# Designing a minibinder against a DUF559 protein

The target is a DUF559 domain-containing protein from Sphingomonadales.

Target sequence: MRNNPTEPEKRLWAALRDSRLAGFKFRGQDVIGHRIVDFFCPARGVVIEVDGDTHHAEVDALRDAQMLRQFGFRTVRFTNGDVMRNLEGCLTRLCNVLDDTPERWAGRVRHHPPTPSSEEEGEK

Starting binder sequence: MEELFREIKEYLDKLHREKGMPKSQVDSLENILREAKRVESDPFELMILIDEIYDNMSRFLDEKARNQ

Folding the sequences together gives this model.
């Protein structure tokens, strides 16, 4: 039995699965490098961690900086209490981060025809 | 990445100075940090080495919280 999810993790996943949060896809218990993260939104490169009471804020900040600098992934952290007592606030904060984070795969359109897809400005 | 390595080094020094992390433990983690800098271009190996440092820091802090 690996990665038995906690009750806060189950509650958050129920809100995230099947693109339920504003159409963003999340993967549960994803692997980045060798690290298992609680949830991950591949389109925006956003990692979500639900922390227990054994986490240390300064070490967590270093982990988050590594994730950002090494992979370009932002981390959003919630406590167990936040999820259990204020899930809607967690989801609002998460949406704000997702909206503020550029899509990772936009650069893959480089092989797109050279004509811009501007809706009002015509073609180049 | 050099900014992250500097931040890790600074936090190790803080743990020694303020939380009493033994010098031998600090030296051991600094050796791992040096190895991480050497393999910086291999993202998998880099992550393994840096996570080893973070796990050690967390374990030390857990032990301090239990009044060790």
């Amino acid at each position: 039995m690996r990665n038995n999810p906690t009750e806060p993790e189950k509650r958050l996943w129920a809100a995230l699965r099947d693109s339920r949060l504003a159409g963003f896809k999340f993967r549960g218990q994803d692997v980045i490098g060798h690290r298992i993260v609680d949830f991950f939104c591949p389109a925006r490169g956003v990692v979500i961690e639900v922390d227990g009471d054994t986490h240390h804020a300064e070490v967590d900040a270093l982990r988050d900086a590594q994730m950002l600098r090494q992979f370009g992934f932002r981390t959003v952290r919630f406590t167990n209490g936040d999820v259990m007592r204020n899930l809607e606030g967690c989801l609002t904060r998460l949406c704000n981060v997702l909206d503020d984070t550029p899509e990772r795969w936009a650069g893959r359109v480089r092989h797109h025809p050279p004509t811009p897809s501007s809706e009002e400005e015509g073609e180049k | 990445m050099e900014e992250l390595f500097r931040e890790i080094k600074e936090y190790l020094d803080k743990l020694h100075r303020e939380k009493g992390m033994p010098k031998s433990q600090v030296d051991s983690l600094e050796n791992i940090l040096r190895e991480a800098k050497r393999v910086e271009s291999d993202p998998f190996e880099l992550m393994i080495l840096i996570d080893e440092i973070y796990d050690n820091m967390s374990r030390f802090l857990d032990e301090k919280a239990r009044n060790q």

All structures and binding effects described here come from computation, not from measurement.

## The middle and end of helix 3

Versus the starting binder, our first parent, D51→T is predicted to bind far worse. In the parent, D51 rests against target H34, hydrogen-bonds to it and forms a salt bridge with target R35. The variant cannot be placed reliably on the target. Threonine is uncharged and branches near the backbone, so it may be unable to engage these partners. D51 stays.

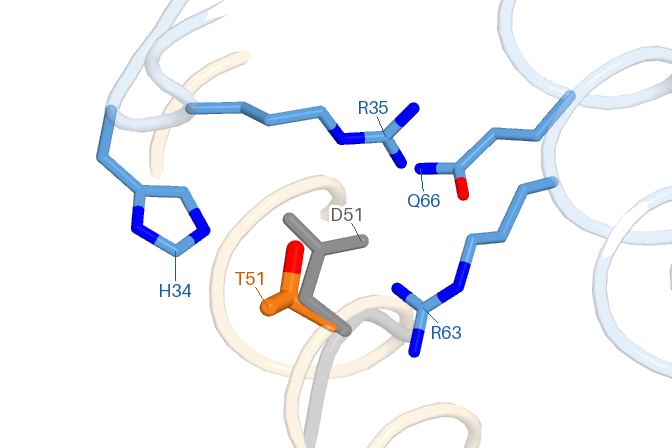
D51→T overlaid on the parent's pose, with the old side chain gray, the new one orange and target H34, R35, R63 and Q66 blue. These views use one predicted model apiece and draw its polar contacts as dashes; some don't hold up in repeat predictions, and the text doesn't count them.

With D51→K and Y54→E together, the modelled grip on the target loosens sharply. The parent's Y54 lies against target V59, L62, R63 and Q66, but the variant has no dependable pose. Lysine near target R35 and glutamate beside nonpolar side chains could both be costly. Neither is kept.

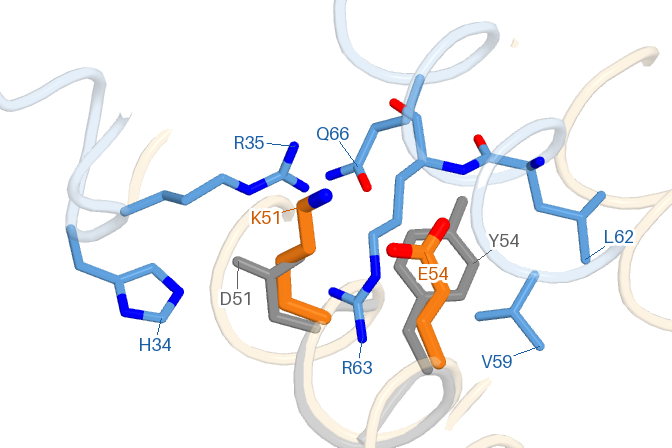
D51→K and Y54→E overlaid on the parent's pose, near target H34, R35, V59, L62, R63 and Q66.

For L61→I, predicted affinity is similar to the parent's. Both side chains lean on target H56, and binder S58 now touches it too. The site seems to accept either nonpolar shape, and the parent stands.

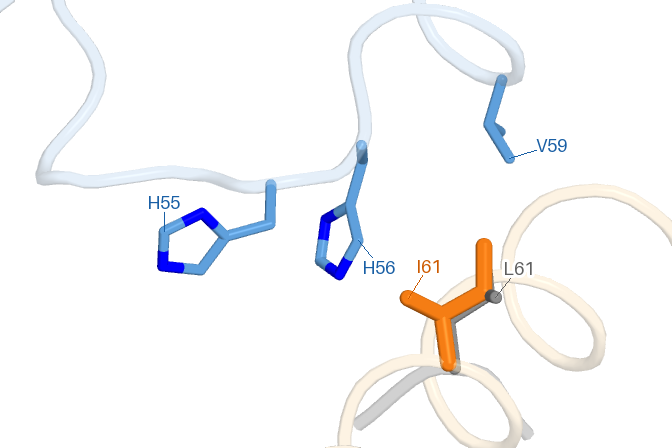
L61→I beside target H55, H56 and V59.

Y54→L is expected to make the binder superior to the parent. Leucine keeps the contacts with target V59, L62 and R63, while giving up tyrosine's hydrogen bonds to Q66 and the L62 backbone. Elsewhere, binder E3 gains a salt bridge with target R69. A compact nonpolar side chain may fit this face of the target helix well enough to outweigh the lost bonds. This design becomes the parent.

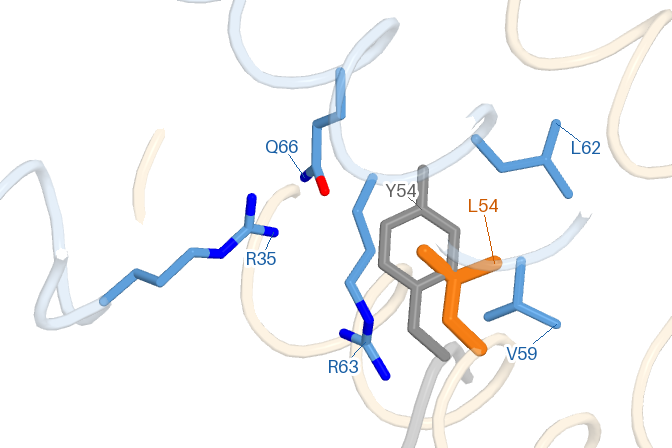
Y54→L among target R35, V59, L62, R63 and Q66.

## Helices 1 and 3 together

Versus the new parent, L4→E with L61→T is predicted to bind much worse. On helix 1, L4 touches target A65 and Q66, whereas glutamate retains only Q66. On helix 3, threonine hardly reaches target H56. Binder F44 picks up target F71, but thinner packing at either changed site could outweigh that gain. Both changes are dropped.

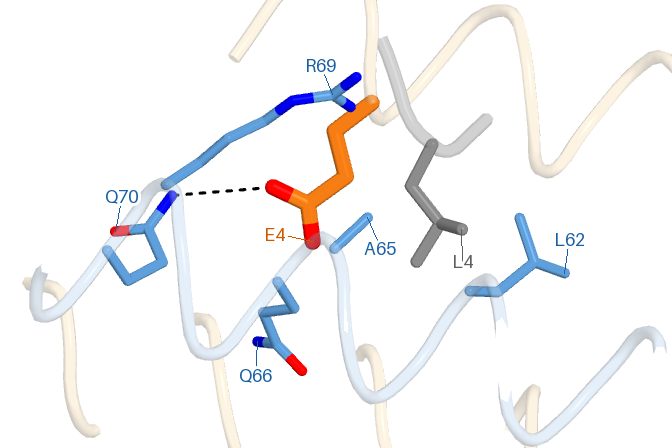
L4→E near target L62, A65, Q66, R69 and Q70.

The computed grip of a design combining L4→Q, F44→Q, D51→W and D62→L loosens greatly. In the parent, L4 meets target A65 and Q66, F44 meets target G33, and D62 hydrogen-bonds to target H56. Binder D51 engages target H34, R35 and now R63. No trustworthy pose emerges for the variant. Bulky tryptophan in that polar cluster is one suspect among four, and the parent stays.

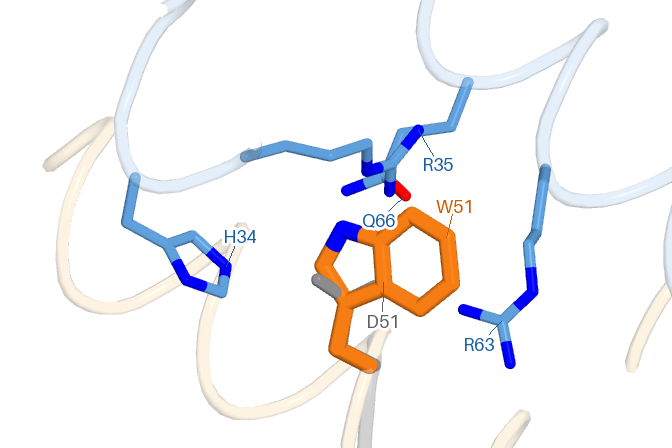
D51→W overlaid on the parent's pose, near target H34, R35, R63 and Q66.

## The target's G33–R35 segment and R69

For F44→V with I48→K, predicted affinity is higher than the parent's. Both positions lie early in helix 3, facing a target loop. Valine touches target G33 as phenylalanine does, and lysine takes isoleucine's place against target H34, so the contacts do not explain the gain. Perhaps this loop has little use for large hydrophobic groups. Both changes carry forward.

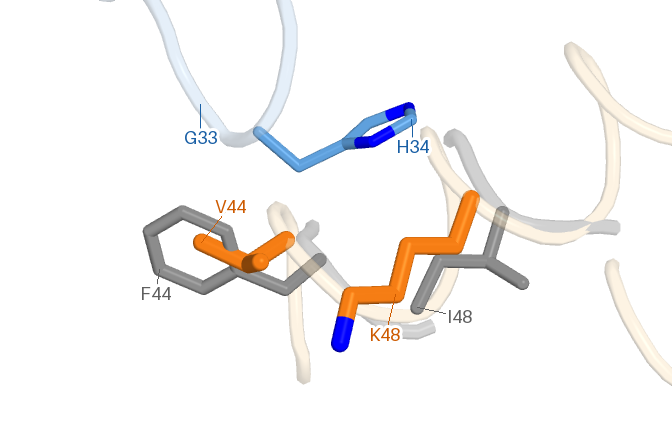
F44→V and I48→K beside target G33 and H34.

L4→S with D51→Q is expected to leave binding on par with the parent. Serine trades leucine's contact with target Q66 for a hydrogen bond to target R69. Glutamine loses aspartate's hydrogen bond and salt bridges, only grazing target R35 and R63. One change may offset the other, or the charge at 51 may be dispensable in this setting. Neither is adopted.

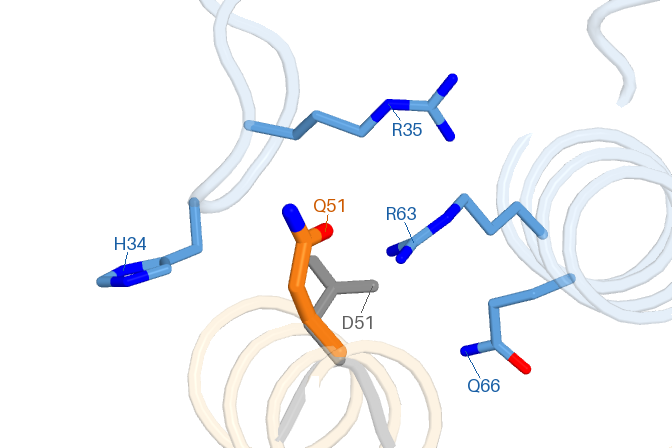
D51→Q near target H34, R35, R63 and Q66.

## Along the target helix

Versus the parent, E7→M binds about equally well in the prediction. Here E7, on helix 1, only brushes target L62, A65 and R69. Methionine settles against L62 and A65, and binder M57 also gains contact with target L62. The extra packing brings no clear benefit, so E7 remains.

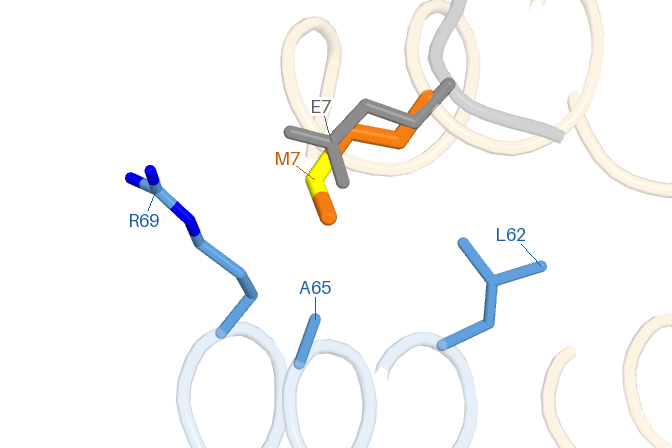
E7→M beside target L62, A65 and R69.

With L4→N, N31→G, L46→M and K64→Y, the modelled grip tightens. Asparagine keeps the contact with target Q66 and adds packing and a hydrogen bond to target R69. Binder position 46 touches target Q70 before and after, while positions 31, on helix 2, and 64, late in helix 3, make no lasting target contact. The new bond is a plausible contributor, but no change is tested alone. All four enter the parent.

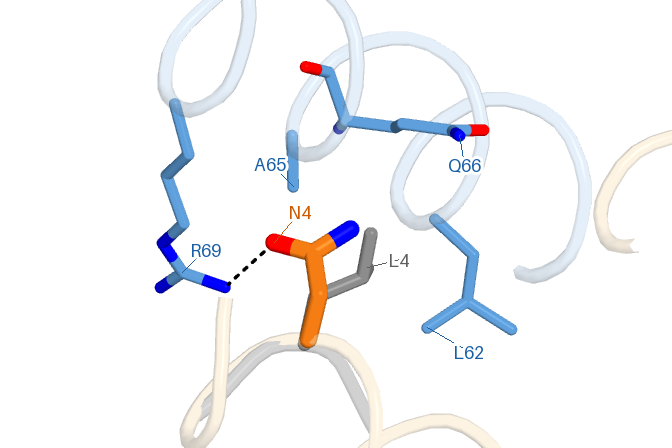
L4→N near target L62, A65, Q66 and R69, with the old binder overlaid on the new pose.

For L54→R, predicted affinity is far lower than the parent's. Leucine sits against target V59, L62 and R63, while the arginine variant finds no reliable placement. A long, positive side chain probably suits neither the nonpolar patch nor neighbouring target R63. L54 stays.

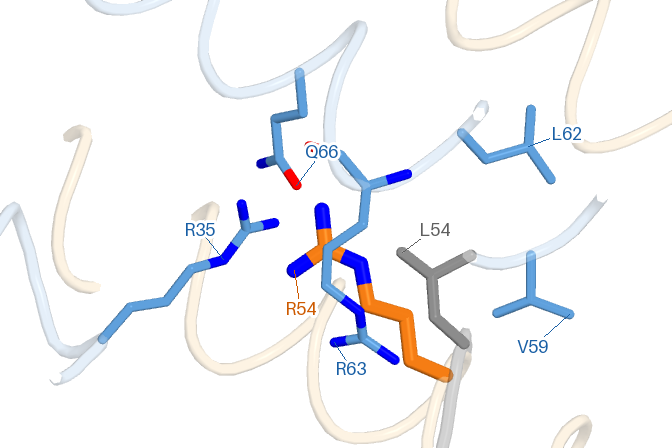
L54→R overlaid on the parent's pose, among target R35, V59, L62, R63 and Q66.

## Around target H34 and R69

K48→H is expected to make the binder inferior to the parent. Histidine still rests on target H34 and even adds a hydrogen bond to it, so the contacts alone do not account for the loss. A new hydrogen bond need not repay the cost of taking polar groups out of water. K48 is retained.

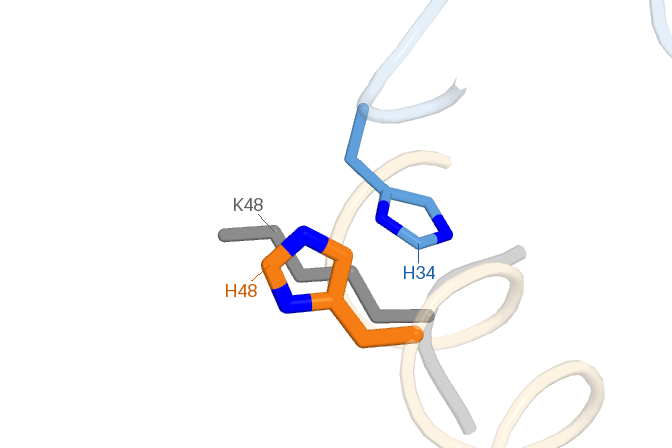
K48→H beside target H34.

Versus the current parent, a repeat of E7→M is predicted to bind about equally well. This time E7 has a salt bridge with target R69, which methionine exchanges for packing against target L62. Binder N4 loses its contact with target Q66 and its hydrogen bond to R69, but bonds to the backbone of target A65. These trades may roughly cancel, and the parent is unchanged.

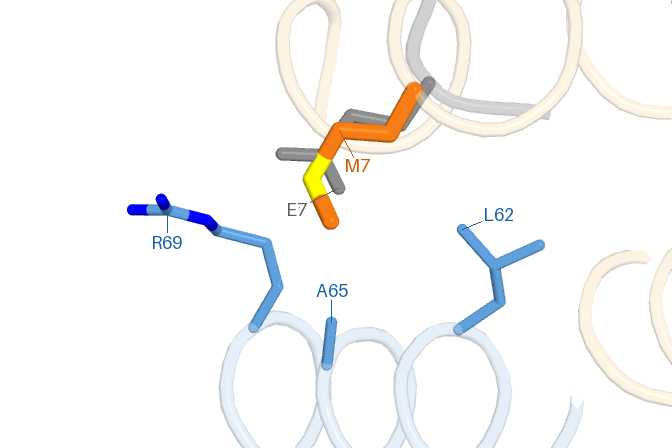
E7→M near target L62, A65 and R69.

The computed grip of the design with N4→L, V44→I, K48→I and Y64→K loosens. Leucine touches target A65 and Q66 but lacks asparagine's bond to R69. The isoleucines preserve the contacts with target G33 and H34, and binder position 64 still has no steady partner. Three of these changes undo earlier ones, which fits a preference for polar residues at 4 and 48 without isolating either. None is kept.

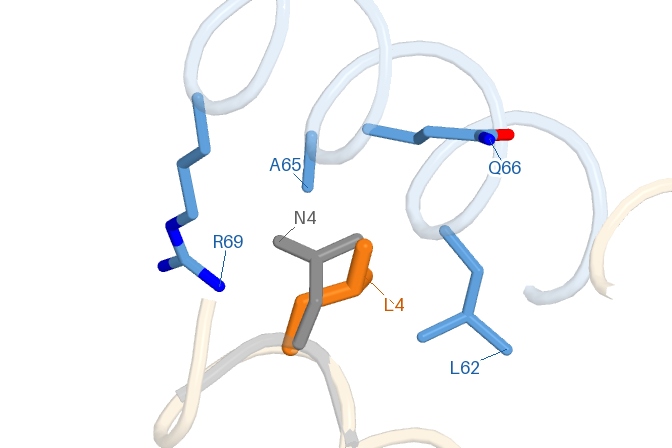
N4→L beside target L62, A65, Q66 and R69.

## The central face of helix 3

For M46→L, M47→Y, I50→N and D51→W together, predicted affinity is much lower than the parent's. Binder positions 46 and 50 keep their respective target partners, Q70 and Q66. Tyrosine retains methionine's contacts with target R35 and F71, but leaves H34 for Q66 and Q70. Tryptophan lies against target R35 and R63 without salt bridges and also loses H34. Binder S58 gains a hydrogen bond to target R63, while N4 and I8 lose packing against the target helix. Disruption around target H34 and the arginines is a likely cause, and the design is set aside.

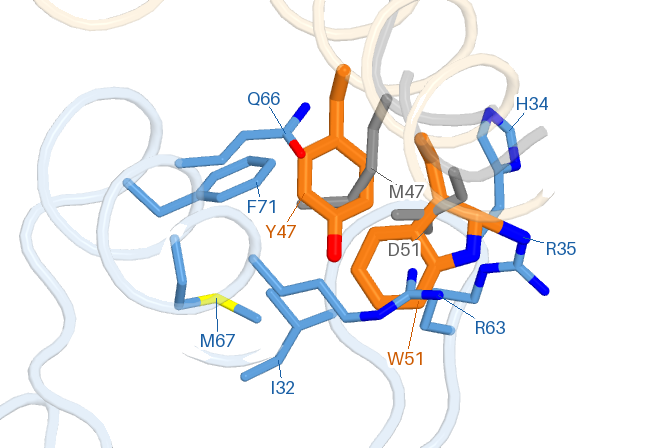
M47→Y and D51→W among target H34, R35, R63, Q66 and F71.

L54→I is expected to leave the binder inferior to the parent. Isoleucine touches the same target residues, V59, L62 and R63, and binder M47 gains target M67, so lost partners are not the explanation. Branching next to the backbone may fit the patch, or the binder's own helix, less comfortably. L54 remains.

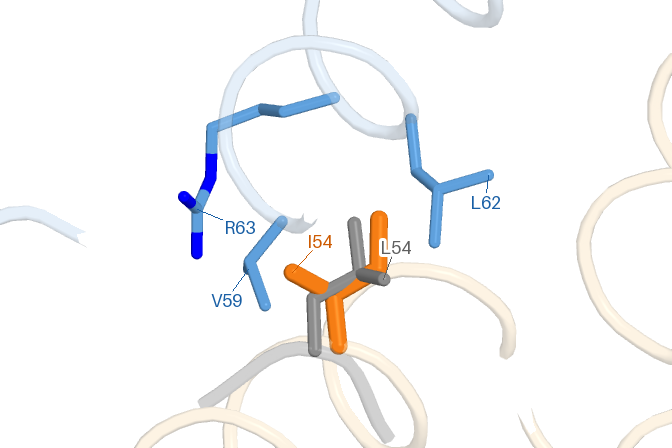
L54→I against target V59, L62 and R63.

## The whole interface

The best design overall carries L4→N, N31→G, F44→V, L46→M, I48→K, Y54→L and K64→Y. It is predicted to bind far better than the starting binder, and its interface is modelled with confidence.

Final binder sequence: MEENFREIKEYLDKLHREKGMPKSQVDSLEGILREAKRVESDPVEMMKLIDEILDNMSRFLDEYARNQ

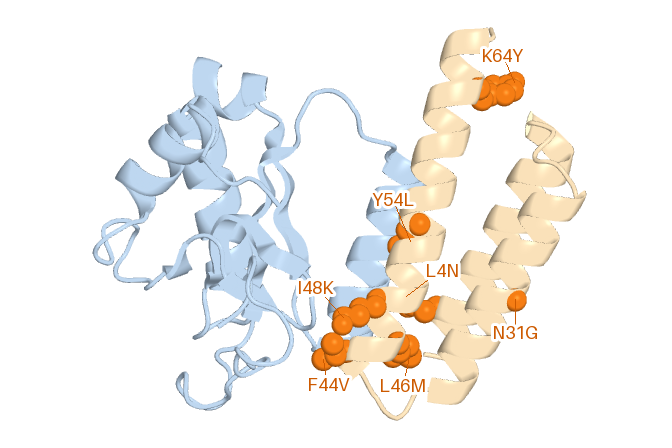
The final complex, with the target pale blue, the binder pale orange and side chains that differ from the start as orange spheres.

The predictions favor a binder whose helix 3 carries most of the interface. The clearest preference is leucine at 54, against target V59, L62 and R63, where tyrosine, isoleucine and especially arginine fare worse. Aspartate at 51 suits target H34, R35 and R63, although glutamine is tolerated alongside serine at 4. Binder M47, against target H34, R35 and F71, and binder D55, paired with target R63, flank this centre.

Further out, the predictions favor valine at 44 and lysine at 48 along the target's G33–H34 loop, and asparagine at 4 reaching target R69, though all three arrive in combined changes. Position 7 accepts glutamate or methionine, and position 61 accepts leucine or isoleucine. The predictions argue against threonine at 51 and histidine at 48. Less directly, they also disfavor lysine or tryptophan at 51, glutamate at 54, and glutamate at 4 paired with threonine at 61.